# Reading a nanobody interface, mutation by mutation

Our target was a CRM domain-containing protein, with this sequence: MEGSSGRAGISKRGIELADYVPKAVLSRAKSDQIEISVRIGRSGITEAVLGELSEQLDKRRLVKVKANRGAVRGSGERAELFEGLATATNSRLVFQRGNVAVFWFG

Our starting binder was a nanobody, with this sequence: EVQLVESGGGLVQPGGSLRLSCAASGFRIQYYIMSWVRQAPGKGLEWIGRIDVVANTDYNPSLQSLVTISRDNSKNTLYLQMNSLRAEDTATYYCARESHTTGEMEYWGQGTTVTVSS

Modelled complex:
Amino acid sequence: MEGSSGRAGISKRGIELADYVPKAVLSRAKSDQIEISVRIGRSGITEAVLGELSEQLDKRRLVKVKANRGAVRGSGERAELFEGLATATNSRLVFQRGNVAVFWFG
Amino acid sequence: EVQLVESGGGLVQPGGSLRLSCAASGFRIQYYIMSWVRQAPGKGLEWIGRIDVVANTDYNPSLQSLVTISRDNSKNTLYLQMNSLRAEDTATYYCARESHTTGEMEYWGQGTTVTVSS
Repeated sequence: MEGSSGRAGISKRGIELADYVPKAVLSRAKSDQIEISVRIGRSGITEAVLGELSEQLDKRRLVKVKANRGAVRGSGERAELFEGLATATNSRLVFQRGNVAVFWFG
Repeated sequence: EVQLVESGGGLVQPGGSLRLSCAASGFRIQYYIMSWVRQAPGKGLEWIGRIDVVANTDYNPSLQSLVTISRDNSKNTLYLQMNSLRAEDTATYYCARESHTTGEMEYWGQGTTVTVSS
């Protein structure tokens, strides 16, 4: 089951990011040259986290985030958290490994 | 499997209040933008409002004085509080999950029906 309904006519403004991510951005996202500059603790995604990440994205365009111990209960929730964070900051999740993810504001 | 189940609808008198629930399974609501939408008999869909990842709400201006959206992340449940109900609020009420990639409502519940009648 694809999960869609006959109600698809209602739309909220979605993310208007290009599907394309430059190879240079992807290579930098995987590198160890980006330091973790935002951390998510047991409180999860808060206004403070969104504000800090948004500010870092405005300045650096490519920002590494770590979900600290206790922020999520497993890999499924961690993936949902990072995708939710990308949506909330209108940015693109371009790399994830374990409890670390890199976001791009292109 | 993603599933949304609305409940709490029924018959209510004009001026009354009602709280609807939307029980979610297969995902955690705190990581998604969630919306309420209604459809009056014979009419099109009307967006009521939404709640985002940090629990900020945004409402249809024509309804904002009558409704409040909230959630309980520990119960994975979304709520719609409606006050000062009138006959024109008679409708089927749906909750929906917004797609991270398109922003469109990608999963819907079956709806719960509210009838406001004197």

Every structure and binding effect described here was predicted by computation, not measured. Residues are numbered sequentially along each chain, without an antibody numbering scheme.

Let's begin with the site. The target offered a hydrophobic patch, made of Ile45 in a loop and Leu50 and Leu81 in helices, bordered by the acidic Glu47, Glu77, Glu80 and Glu83. From the binder's CDR1, Arg28, Tyr31 and Tyr32 gathered around target Glu77 and Glu80. From CDR2, Val54 rested on the patch and Asn56 met target Glu47. From CDR3, His100 lay against target Glu83 and Thr87. Elsewhere, the binder's Met105 and framework residues Val37, Leu45 and Trp108 touched target Ile10.

Each variant was compared with its parent, meaning the best design up to that point.

## 1. T102N

When T102N was applied to the binder, predicted binding went up. In CDR3, Thr102 had only grazed target Lys12, whereas Asn102 made a backbone hydrogen bond to target Ser11. The binder also shifted, and its Met105 lost contact with target Ile10. Asparagine tolerates backbone shapes that threonine disfavors, so the benefit may have come from how the loop settled. T102N was carried forward.

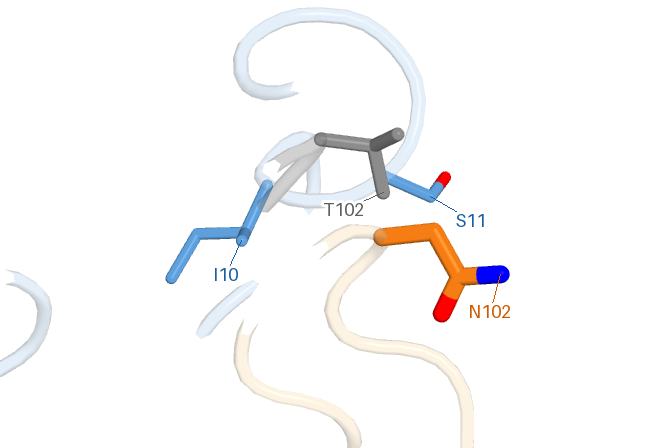
T102N, with the old side chain in gray, the new one in orange, and target Ile10 and Ser11 in blue. Each close-up shows one of several predicted models, with close polar atoms joined by dashes; only those that persist from model to model count as bonds in the text.

## 2. V54N

Think of V54N as a large downgrade to predicted binding. Val54, in CDR2, had nestled against target Ile45, Thr46, Glu47 and Leu50. With asparagine there, the model could no longer place the binder reliably. The side chains are similar in size, so the likely trouble was polarity: an amide is costly to bury against isoleucine and leucine. The parent kept its valine.

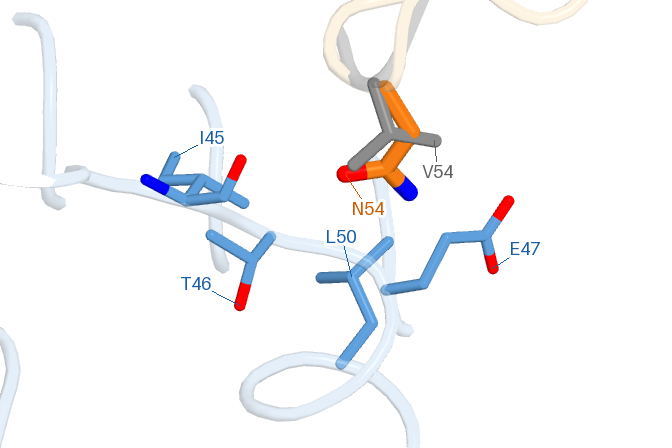
V54N laid onto the parent's pose, beside target Ile45, Thr46, Glu47 and Leu50.

## 3. R28D

From what the model said, R28D likely diminished binding a great deal. Arg28, in CDR1, had formed salt bridges with target Glu77 and Glu80, along with a backbone hydrogen bond to the latter. The aspartate variant gave no trustworthy arrangement of the complex. Presumably, reversing the charge next to this acidic helix turned attraction into repulsion. The mutation was dropped.

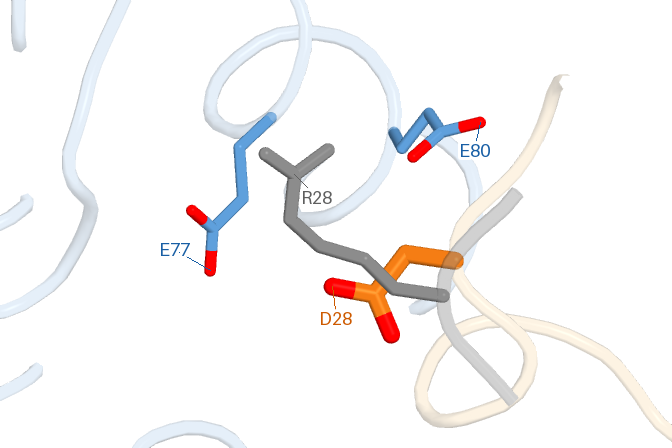
R28D, shown with target Glu77 and Glu80.

## 4. N56Y

Note that N56Y was expected to weaken the complex severely. Asn56, in CDR2, had hydrogen-bonded to target Glu47. Tyr56 found no lasting partner, and the binder moved. Tyrosine can donate a hydrogen bond too, but its hydroxyl sits at the end of a long, rigid ring and probably could not take the short amide's place. Asn56 stayed.

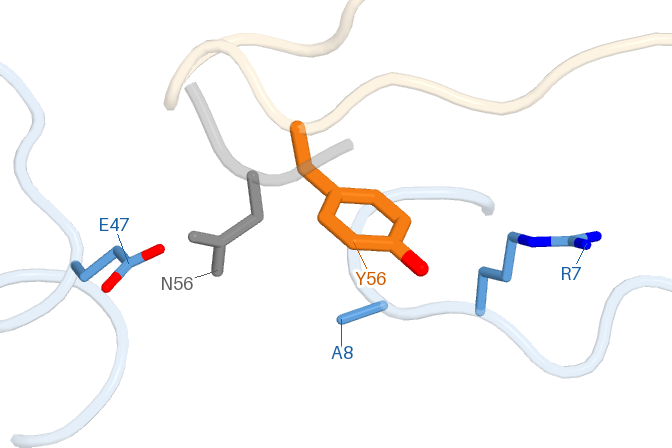
N56Y, with target Arg7, Ala8 and Glu47.

## 5. D58E

The D58E variant was set against the parent, and its computed binding was superior. Neither aspartate nor glutamate at this CDR2 position held a consistent contact with the target. The mutation kept the negative charge and lengthened the side chain by one carbon, and the contacts did not explain why that helped. D58E joined T102N in the parent.

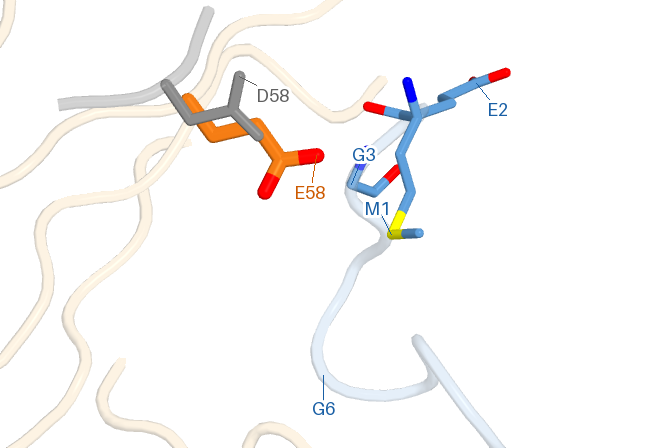
D58E, with target Met1, Glu2, Gly3 and Gly6.

## 6. H100N

With H100N applied, modelled binding went down. His100, in CDR3, had leaned on target Glu83 and Thr87, hydrogen-bonded to that threonine, and made a backbone hydrogen bond to target Arg13. Asn100 kept only the interactions with Thr87. The binder shifted, and its Arg50 gained a hydrogen bond to the backbone of target Ile10, evidently too little to compensate. The amide seemed to reproduce some of histidine's polar role while covering less of the helix. The parent was unchanged.

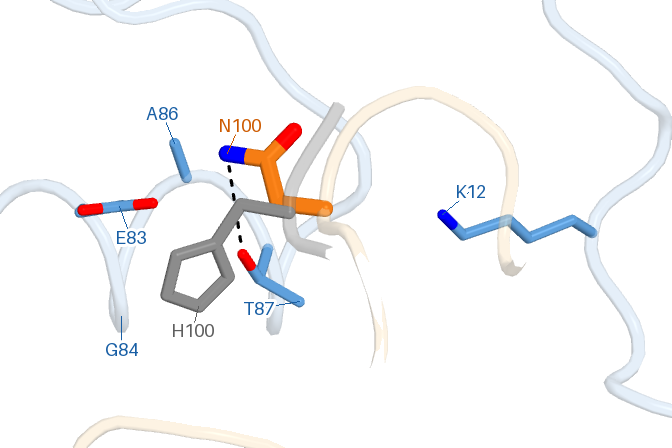
H100N, with target residues including Glu83, Gly84 and Thr87.

## 7. V53W

V53W amounted to a downgrade in predicted binding. Val53, in CDR2, had touched target Ile45, and Trp53 reached target Thr87 and Ala88 as well. But look at the rest of the interface: the binder moved, and its Arg28 lost the salt bridges to target Glu77 and Glu80. The bulky ring may have bought local packing at the price of more valuable interactions elsewhere. Valine was retained.

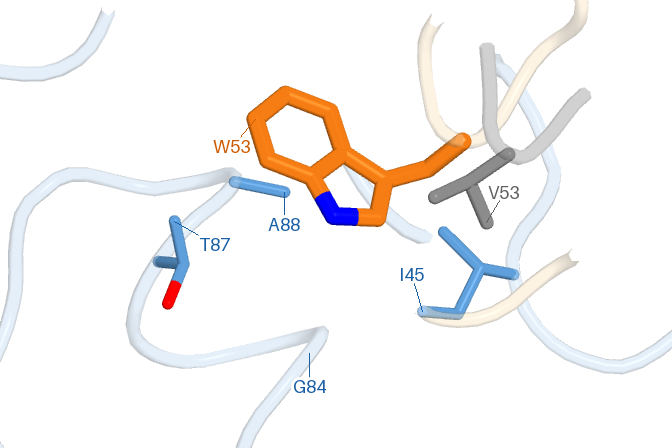
V53W, beside target Ile45, Gly84, Thr87 and Ala88.

## 8. T101R

According to the model, T101R likely had no real effect on binding. Thr101, in CDR3, had no persistent contact with the target, and Arg101 merely brushed target Gly14 and Asp19. You might expect a salt bridge to that aspartate, but none was seen, and a glancing encounter was probably worth little. The mutation was not kept.

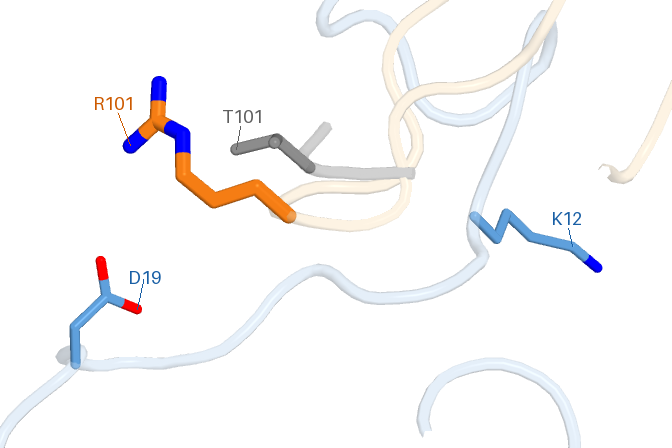
T101R, with target Lys12 and Asp19.

## 9. R28G

R28G was expected to weaken the complex. The binder's Gly28 preserved the backbone hydrogen bond to target Glu80, but the salt bridges and the packing against target Glu77 went with the side chain, and the pose changed. Compare the heavier penalty for aspartate: together, these variants suggested that removing the positive side chain hurt, and installing a negative one hurt more. Arg28 remained.

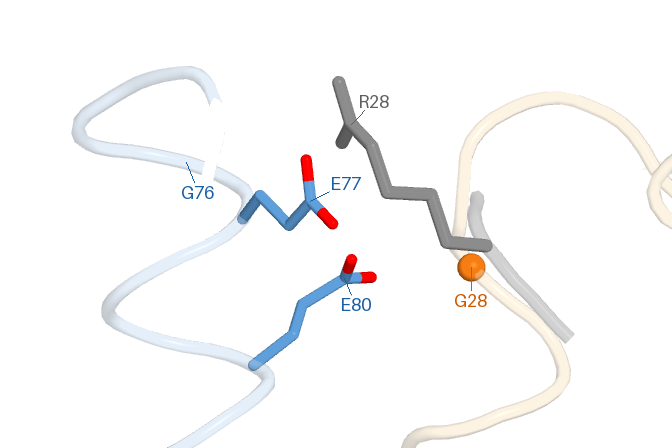
R28G, beside target Gly76, Glu77 and Glu80.

## 10. H100K

Set against the parent, H100K was far inferior in predicted binding. The binder's Lys100 still lay against target Glu83 and Thr87, and it hydrogen-bonded to the backbone of Glu83. However, histidine's hydrogen bonds to target Thr87 and Arg13 were gone. Asparagine had kept the Thr87 bond and suffered less, which hinted that this bond mattered more than a positive charge near the glutamates. The parent kept His100.

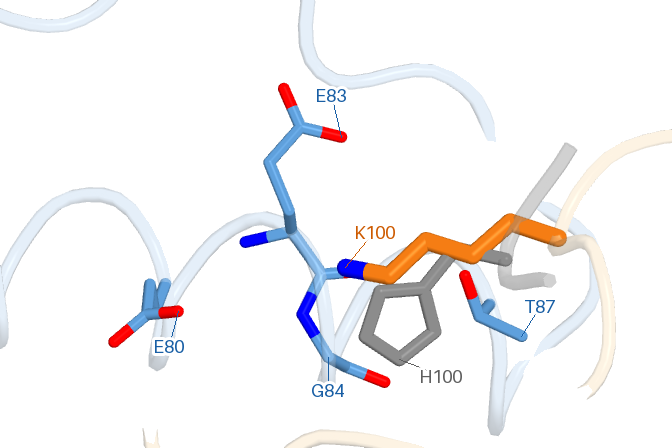
H100K, with target Glu80, Glu83, Gly84 and Thr87.

## 11. Y31M

When Y31M was introduced, computed binding fell sharply. Tyr31, in CDR1, had fitted against target Ile45, Glu77, Glu80 and Leu81 while hydrogen-bonding to Glu77. With methionine, no dependable pose emerged. Tyrosine apparently suited this mixed surface by pairing a broad ring with a polar tip, and methionine, though hydrophobic, has neither. The variant was set aside.

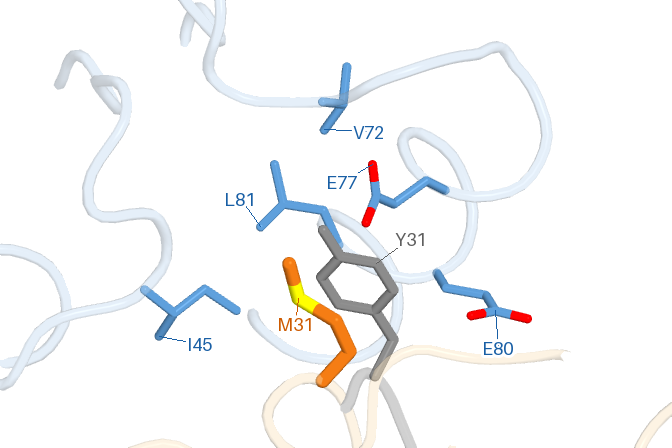
Y31M, among target Ile45, Val72, Glu77, Glu80 and Leu81.

## 12. G103W

Think of G103W as a step down in modelled binding. Gly103, in CDR3, had made no stable contact with the target. Trp103 settled against target Ile10, and in the altered pose the binder's Trp108 picked up target Met1. Those added contacts did not explain the loss; perhaps the loop needed glycine's flexibility or small size. Glycine stayed.

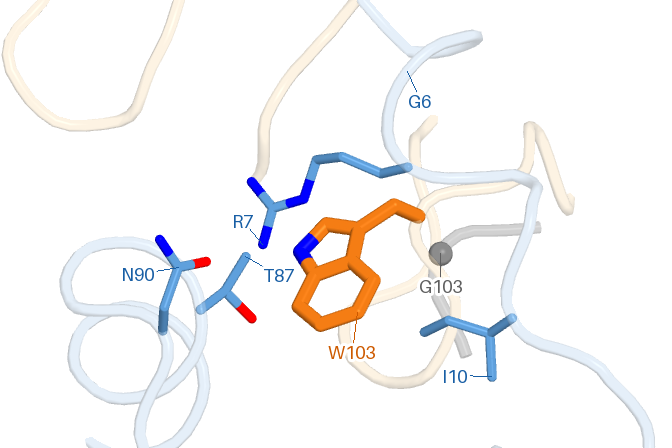
G103W, with target Gly6, Arg7, Ile10, Thr87 and Asn90.

## 13. M105P

By the model's account, M105P likely left binding about where it was. Recall that Met105, in CDR3, had already let go of target Ile10 when T102N came in. Pro105 did not engage the target either, although the binder shifted and its Trp47 met target Min the chain's first position, Met1. There was apparently little here to lose. The parent stood.

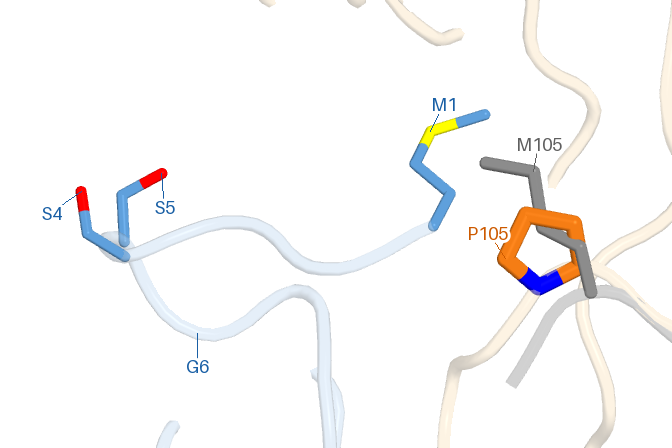
M105P, with target Met1, Ser4, Ser5 and Gly6.

## 14. E98H

Note that E98H was expected to strengthen the complex. Neither Glu98 nor His98, in the binder's CDR3, kept up any contact with the target, though the pose moved. Removing a negative charge might have eased the approach to an acidic site, or the loop might have rearranged, but the contacts established neither explanation. E98H was carried forward with T102N and D58E.

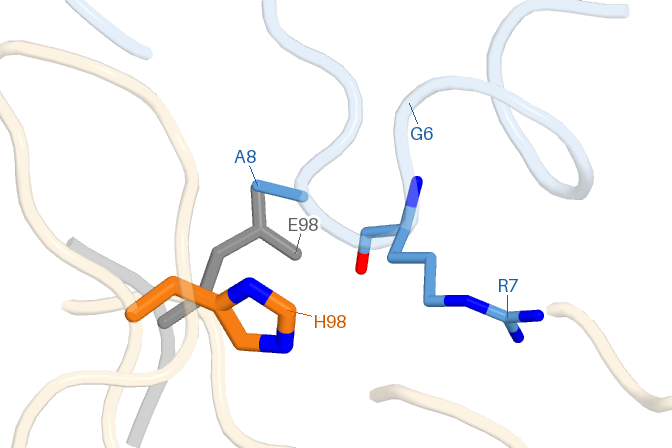
E98H, with target Gly6, Arg7 and Ala8.

## 15. Y31V

Compared with the parent, the Y31V variant had far poorer predicted binding. The binder's Tyr31 had still spanned target Ile45, Glu77, Glu80 and Leu81, with its hydrogen bond to Glu77 intact. Valine left the binder's placement uncertain. As with methionine, hydrophobicity alone seemed insufficient, although neither variant separated the value of the ring from that of the hydroxyl. Tyrosine was retained.

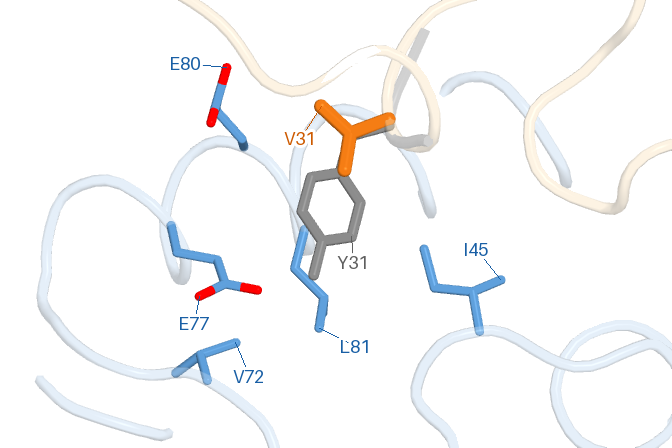
Y31V laid onto the parent's pose, among target Ile45, Val72, Glu77, Glu80 and Leu81.

## 16. R50H

Once R50H was applied, predicted binding went down. Arg50, in CDR2, had no regular target partner in the parent, while His50 just skimmed target Ile10 as the binder shifted. The contacts offered no clear reason for the decline, though arginine may have helped support the neighboring loops. The mutation was dropped.

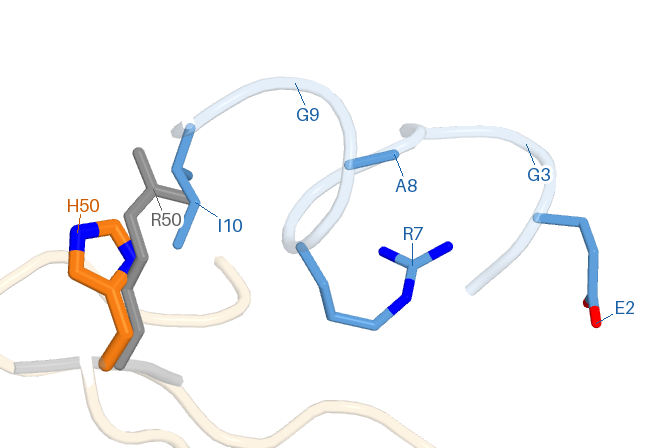
R50H, with target residues including Arg7, Ala8, Gly9 and Ile10.

## The resulting design and what the target favored

The best design of the series combined D58E, E98H and T102N: EVQLVESGGGLVQPGGSLRLSCAASGFRIQYYIMSWVRQAPGKGLEWIGRIDVVANTEYNPSLQSLVTISRDNSKNTLYLQMNSLRAEDTATYYCARHSHTNGEMEYWGQGTTVTVSS

Its predicted binding was far better than the starting binder's, and its interface was modelled with confidence.

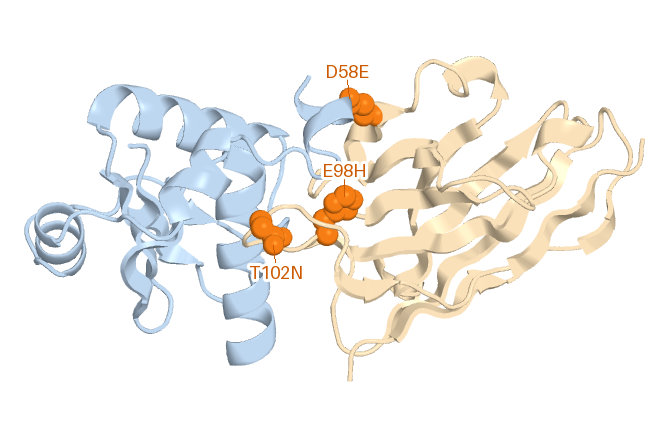
The whole complex, with the target in pale blue, the binder in pale orange, and the side chains changed by D58E, E98H and T102N as orange spheres.

Notice that the gains all came from positions that had made little or no contact. Even the hydrogen bond from binder Asn102 to target Ser11 was not among this design's steady contacts, so the reasons for those gains remained uncertain.

So what did this target want from a binder? In CDR1, the predictions favored a positively charged Arg28 facing target Glu77 and Glu80, and an aromatic, hydrogen-bonding Tyr31 where the acidic helix met the hydrophobic patch. The binder's Tyr32 also bonded to target Glu80, but was never varied. In CDR2, they favored compact, hydrophobic Val53 and Val54 around target Ile45, and the short amide of Asn56 at target Glu47. In CDR3, they favored His100, which combined packing against target Glu83 with a hydrogen bond to target Thr87.

On the binder's side, the predictions argued against removing or reversing the charge at 28, putting an aliphatic residue at 31, making 54 polar, or trading His100 for asparagine or lysine. They also disfavored histidine at 50 and large aromatic rings at 53, 56 and 103, even where the ring added contacts of its own.